Researcher: The target is the Toprim domain of recombination protein RecR from Dehalococcoides mccartyi: NKICVVEQPQDILALEHVGVYRGYYHVLHGAISPTEGITSQNIRINELMVRLDNGQVEEIILATNPTTEGEATAMYLSRLITPLGIKVTRLARGLP

The starting nanobody is: QVQLVESGGGVVQPGRSLRLSCAASGFIEGVLLLGWYRQAPGKQRELVASIRRRSGKTNYADSVKGRFTISRDNSKNTMYLQMNSLKPEDTAVYYCARYAYDLGGDGRGSYYWGQGTQVTVSS

Modelled complex:
């Protein structure tokens, strides 16, 4: 009962190719970016929160990109989700 | 204005039971979780039990599993904590809380806290 959170649909293919995760994904369709005007309101965070409240999810794996935007998004989600009692982990951060 | 009001605390002997209540006056948008927290003197506030608003899934601190039960009555906007087999280490101020997701926030949800009710377990 894990969900791996990615920024874009193509990130799923990259993760599946490496083989480090098998399970469900949630695609945010973006990352928080002040320079591009992308806030938490502009990406699929609300949908994630509903999904977490409905399911029996025990762990969220944050697999946003190792960029300023990806890390900001991961930090935002971690702060938001941890109070729900769900384990939050950050996928390894090497640049590909 | 929303207020959370706890009741049911007191002084009891070890092994006895207490039931805490938390009534909310008003509506909070975006509530995801209702919970009970406690803070003993000299310690940080810690989660005791929580219940997710929509799914009803519960979570308990290891120290209270099997002894405490969180529940709610949505028609009365009230949450409860049944505390059985109380131990001296359960002595603390107990706070009810609601955790809500604030659209447009900077990575924070919002906690709404009651003022707390004292539970003292001693012979």
């Amino acid at each position: 009962n894990k969900i791996c959170v990615v920024e874009q649909p193509q990130d799923i293919l990259a993760l599946e190719h490496v083989g480090v995760y098998r399970g469900y994904y949630h695609v945010l369709h973006g990352a928080i970016s002040p320079t591009e005007g992308i806030t938490s309101q502009n990406i699929r965070i609300n949908e994630l929160m509903v999904r977490l409240d409905n399911g029996q999810v025990e762990e969220i794996i944050l697999a946003t990109n190792p960029t300023t935007e990806g890390e900001a998004t991961a930090m935002y989600l971690s702060r938001l989700i941890t109070p729900l009692g769900i384990k939050v982990t950050r996928l390894a951060r090497g640049l590909p | 204005q929303v207020q959370l009001v706890e009741s049911g605390g007191g002084v009891v002997q070890p092994g006895r039971s207490l039931r805490l209540s938390c009534a909310a006056s008003g509506f909070i948008e975006g509530v995801l979780l209702l919970g009970w927290y406690r803070q003993a003197p000299g310690k940080q506030r810690e989660l005791v039990a929580s219940i997710r608003r929509r799914s009803g899934k519960t979570n308990y601190a290891d120290s209270v599993k099997g002894r405490f039960t969180i529940s709610r009555d949505n028609s009365k906007n009230t949450m409860y904590l049944q505390m059985n087999s109380l131990k001296p280490e359960d002595t603390a101020v107990y706070y009810c809380a609601r955790y809500a997701y604030d659209l447009g926030g900077d990575g924070r949800g919002s906690y709404y806290w009651g003022q707390g009710t004292q539970v003292t377990v001693s012979s």

Modeller: All structures and binding effects here are a prediction model's plausible guesses, not measurements.

Researcher: Numbering sequentially along each chain, should I expect the binder edits L to F at position 32 and R to Y at position 54 to boost binding?

Modeller: No, expect a steep decline. Originally, L32 in CDR1 rests against target L84, while R54 in CDR2 lies against target D53 and hydrogen-bonds to N54. The mutant has no reliable pose, and either edit could be responsible.

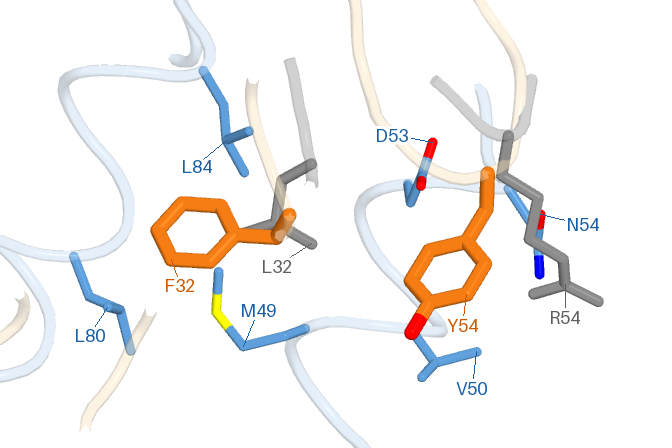
L to F at position 32 and R to Y at position 54, old side chains gray and new orange, with target residues including D53, N54 and L84 blue. Here and below, any dashes link polar atoms that lie close in one sampled model; some don't hold up in repeat predictions, and the text doesn't count them.

Researcher: Could Y to P at position 111 cost the binder some grip?

Modeller: Yes, the predicted grip loosens greatly. Y111 in CDR3 sits against target P83. Proline removes the aromatic ring and constrains the backbone, and either might explain why no convincing complex emerges.

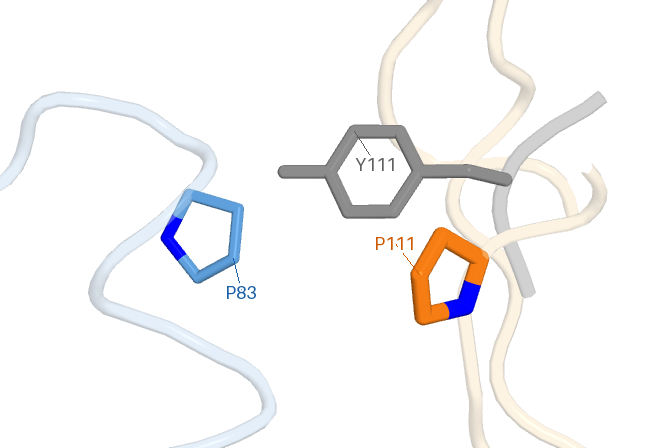
Y to P at position 111, beside target P83.

Researcher: Is L to D at position 33, with R to L at position 54, predicted to strengthen or weaken binding?

Modeller: Predicted to weaken it severely. Binder L33 touches target L84, an unwelcoming neighbour for a charge, and leucine cannot reproduce the arginine's hydrogen bond to target N54. Both explanations are inferences, as the mutant's placement is uncertain.

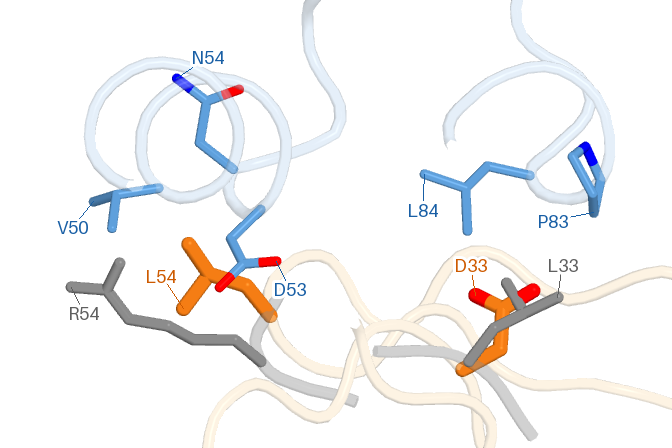
L to D at position 33 and R to L at position 54, near target D53, N54 and L84.

Researcher: What would you expect from L to I at position 33 with N to H at position 59?

Modeller: Probably much weaker binding. Isoleucine branches closer to the backbone and may fit target L84 poorly, while binder N59 only grazed target G85. Without a dependable pose, the cause stays open.

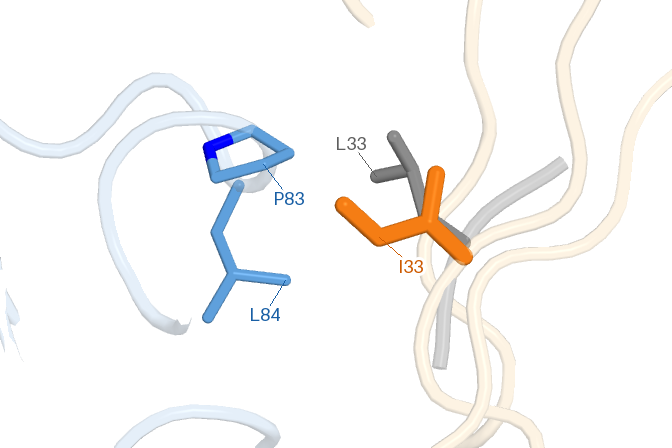
L to I at position 33, near target P83 and L84.

Researcher: Should I expect a boost from R to S at position 54 with Y to F at position 99?

Modeller: No, expect a large drop. R54 hydrogen-bonds to target N54, and Y99 in CDR3 to the backbone of target L80. Serine is much shorter and phenylalanine lacks a hydroxyl, so both bonds may be lost, though the new arrangement is unresolved.

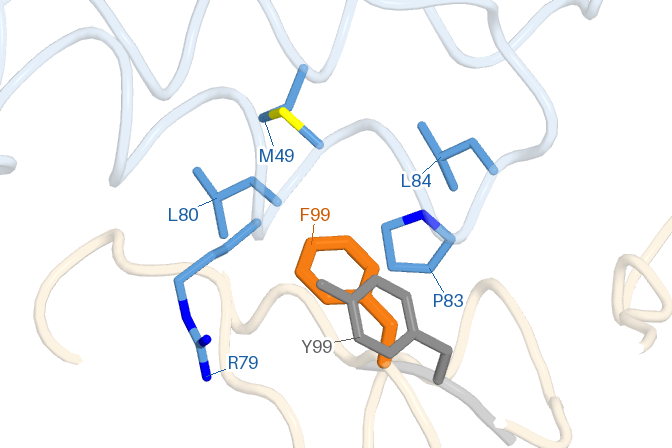
Y to F at position 99, near target L80, P83 and L84.

Researcher: Could S to N at position 55 with Y to Q at position 111 loosen the grip?

Modeller: Yes, the modelled grip loosens sharply, leaving no trustworthy pose. S55 only brushed target D53. Losing the ring against target P83 would fit the earlier proline result, but this pair cannot establish that.

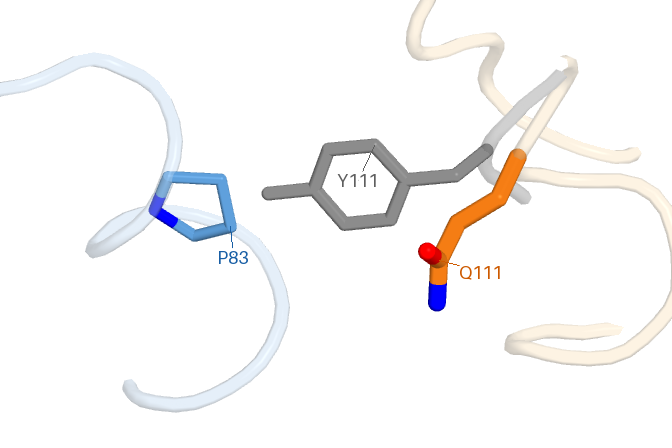
Y to Q at position 111, laid onto the earlier design's pose beside target P83.

Researcher: Is R to S at position 54, with G to D at position 109, predicted to strengthen or weaken binding?

Modeller: Predicted to weaken it greatly, with no clear docking. Serine removes the positive charge beside target D53, while aspartate adds bulk and charge where glycine skimmed target L80. Either could hurt.

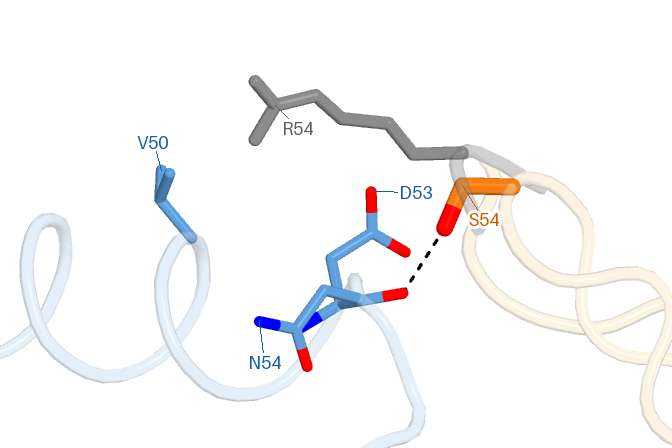
R to S at position 54, near target V50, D53 and N54.

Researcher: What would R to H at position 54 with G to T at position 105 do?

Modeller: Probably weaken binding drastically. Histidine is shorter than arginine and mostly neutral, perhaps a poorer partner for target D53 and N54. Binder G105 had no consistent contact, but threonine could restrict its loop. No credible pose settles it.

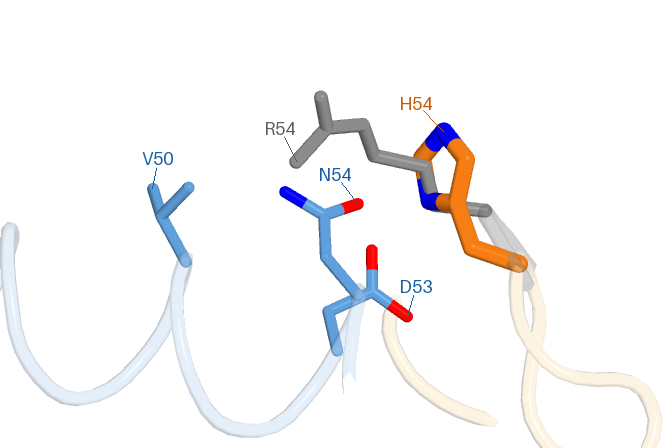
R to H at position 54, near target V50, D53 and N54.

Researcher: Should I expect Y to F at position 99 alone to boost binding?

Modeller: No, expect a major decline. Y99 lies against target P83 and L84 and hydrogen-bonds to the L80 backbone. Removing only its hydroxyl leaves the binder without a reliable placement, suggesting that this bond is an anchor.

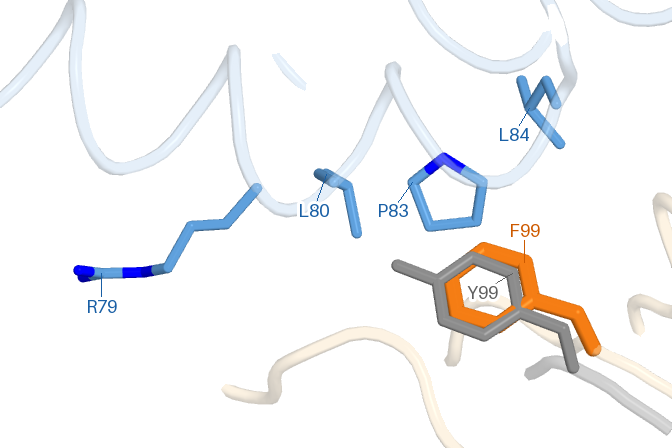
Y to F at position 99, with target R79, L80, P83 and L84.

Researcher: Could D to S at position 106 cost some grip?

Modeller: No, the predicted grip tightens, and this mutant becomes the current lead. The aspartate in CDR3 grazed target Y76, whereas serine brushes target S40 and Q41. Such faint contacts do not explain the gain.

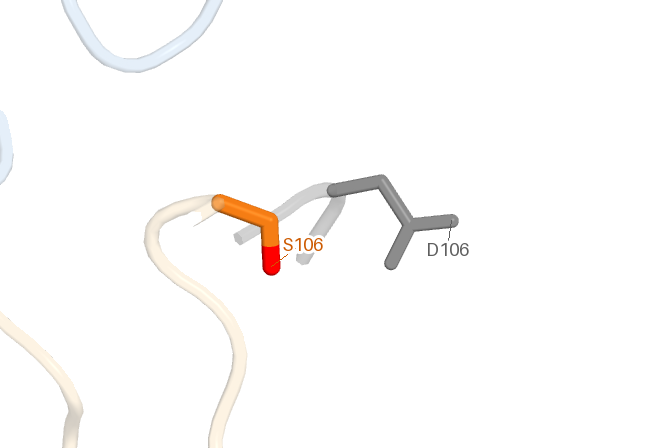
D to S at position 106, with the old binder laid onto the new pose and no target residue close enough to draw.

Researcher: Is L to F at position 32, with Y to L at position 99, predicted to strengthen or weaken the current lead's binding?

Modeller: Predicted to weaken it severely, with no settled pose. Leucine cannot make the tyrosine's bond to target L80, and phenylalanine may crowd the spot where binder L32 meets target D53 and L84.

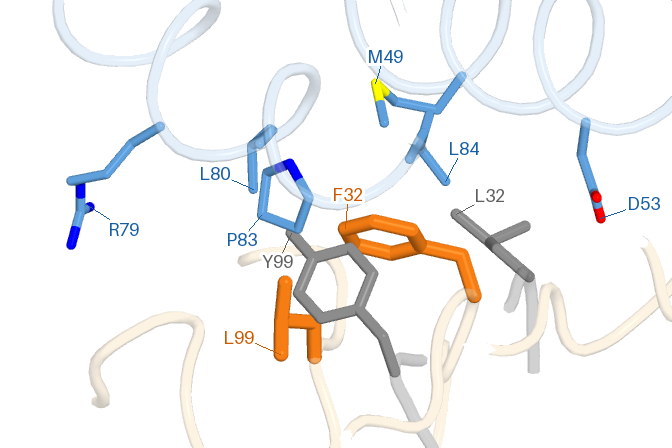
L to F at position 32 and Y to L at position 99, near target D53, L80 and L84.

Researcher: What would you expect from S to I at position 106?

Modeller: Probably weaker binding. Serine's light touches give way to a backbone hydrogen bond to target S40, and binder G105 gains one to target Q41. Added bonds do not explain a decline; perhaps a greasy side chain suits these polar surroundings poorly.

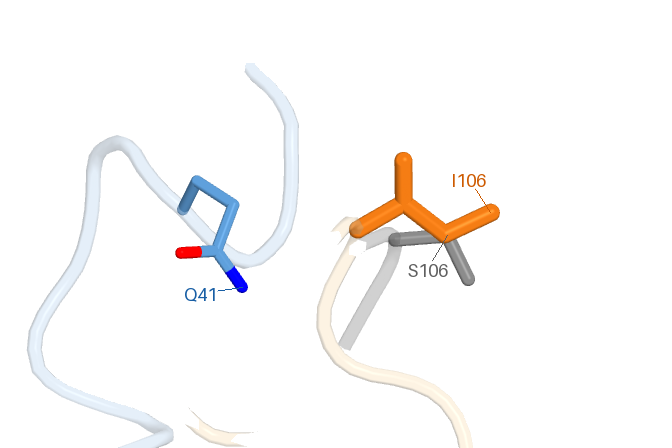
S to I at position 106, beside target Q41.

Researcher: Should I expect S to A at position 106 to boost binding?

Modeller: No, expect a decline. Alanine brushes target S40 and Q41 as serine does, and binder G105 again bonds to Q41. A preference for a small, neutral, polar residue would fit serine outranking alanine, isoleucine and aspartate.

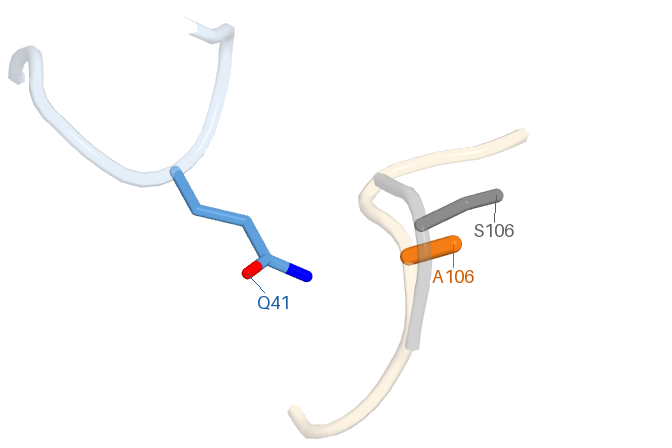
S to A at position 106, beside target Q41.

Researcher: Could K to I at position 57 with S to D at position 106 cost some grip?

Modeller: No, the computed grip tightens, and both edits enter the current lead. K57 in CDR2 only skimmed target Q56 and E58, whereas isoleucine settles against Q56. Binder D106 still just brushes target S40 and Q41. Since aspartate restores the starting residue, the gain over the start belongs to I57, plausibly through closer packing.

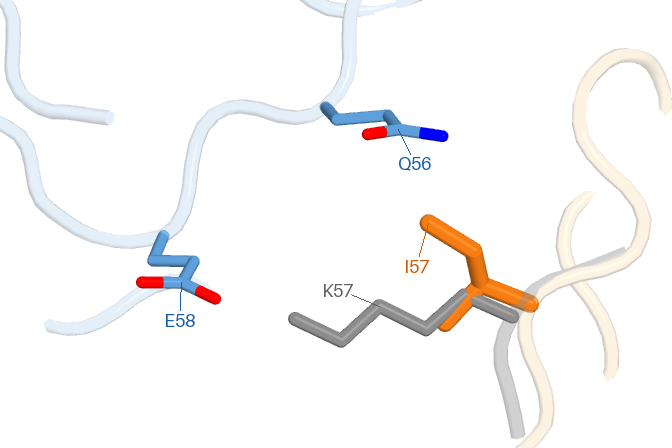
K to I at position 57, near target Q56 and E58.

Researcher: Is Y to F at position 101 predicted to strengthen or weaken binding?

Modeller: Predicted to weaken it greatly. The ring still contacts target N46, M49 and L80, but the hydrogen bond to N46 disappears. New bonds from binder R52 to the target's V57 backbone and binder G105 to target Q41 apparently cannot compensate for the hydroxyl.

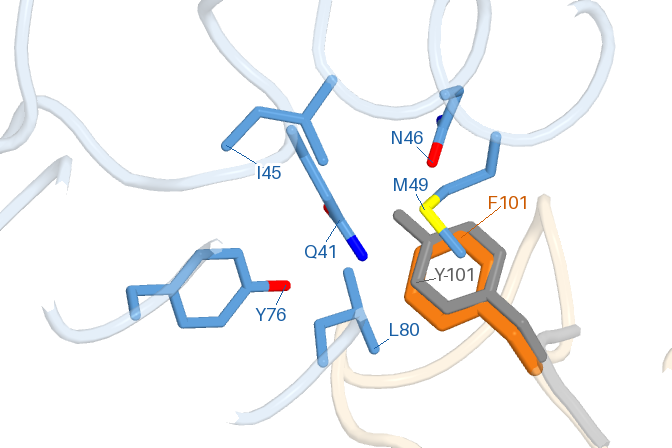
Y to F at position 101, near target N46, M49 and L80.

Researcher: What would R to S at position 54 with G to L at position 107 do?

Modeller: Probably weaken binding a great deal. In the current lead, R54 forms a salt bridge with target D53 and bonds to N54, while binder G107's backbone bonds to target Y76. Serine may fall short and leucine may crowd the loop, but the mutant's pose is uncertain.

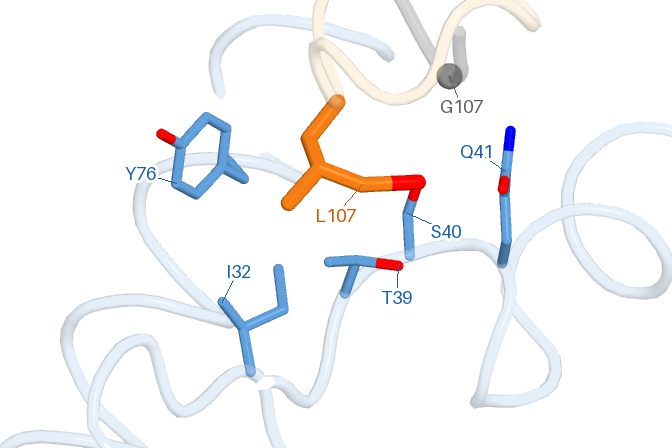
G to L at position 107, near target S40, Q41 and Y76.

Researcher: Should I expect S to T at position 55 with L to F at position 103 to boost binding?

Modeller: Yes, a boost is likely, and both join the current lead. F103 keeps leucine's backbone bond to target N46 and its contacts with N46 and V50, and the larger ring also reaches M49. T55 grazes target D53, N54 and G55, where serine had no steady contact. Binder R54 now also rests against target N54, and the backbones of binder G105 and D106 bond to target Q41 and S40, respectively. Neither edit can take sole credit.

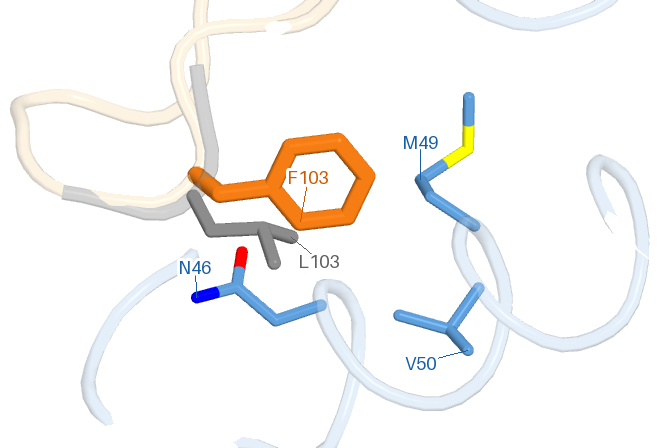
L to F at position 103, near target N46, M49 and V50.

Researcher: Could R to Y at position 54 with Y to T at position 101 cost some grip?

Modeller: Yes, the predicted grip loosens drastically, with no dependable pose. Tyrosine removes the charge beside target D53, and threonine is probably too short to replace the ring against target N46, M49 and L80.

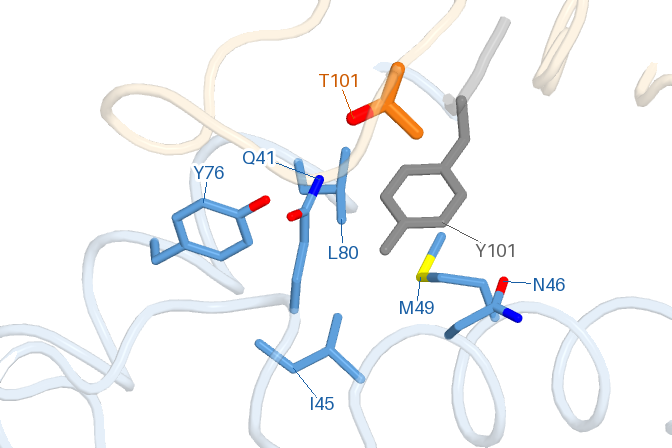
Y to T at position 101, near target N46, M49 and L80.

Researcher: Which design ranks best overall?

Modeller: The one with S to T at position 55, K to I at position 57 and L to F at position 103, predicted to bind far better than the start: QVQLVESGGGVVQPGRSLRLSCAASGFIEGVLLLGWYRQAPGKQRELVASIRRRTGITNYADSVKGRFTISRDNSKNTMYLQMNSLKPEDTAVYYCARYAYDFGGDGRGSYYWGQGTQVTVSS

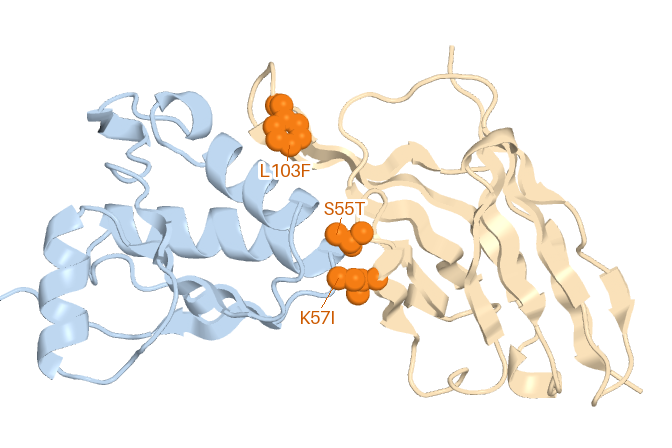
The final complex, target pale blue and binder pale orange, with side chains that differ from the start as orange spheres.

Researcher: What does this target want from a binder?

Modeller: The predictions favor tyrosines at binder positions 99 and 101, with rings covering hydrophobic helix surface and hydroxyls bonding to the target's L80 backbone and N46. They also favor Y111 against target P83, I57 against target Q56 and, as a pair, T55 with F103, whose ring meets target M49 and V50.

They support keeping L32 and L33 against target L84, R54 beside target D53 and N54, and G107 by target Y76, though none was edited alone. They argue against removing either key hydroxyl, proline at 111, or swapping serine at 106 for a nonpolar residue, even when extra hydrogen bonds appear.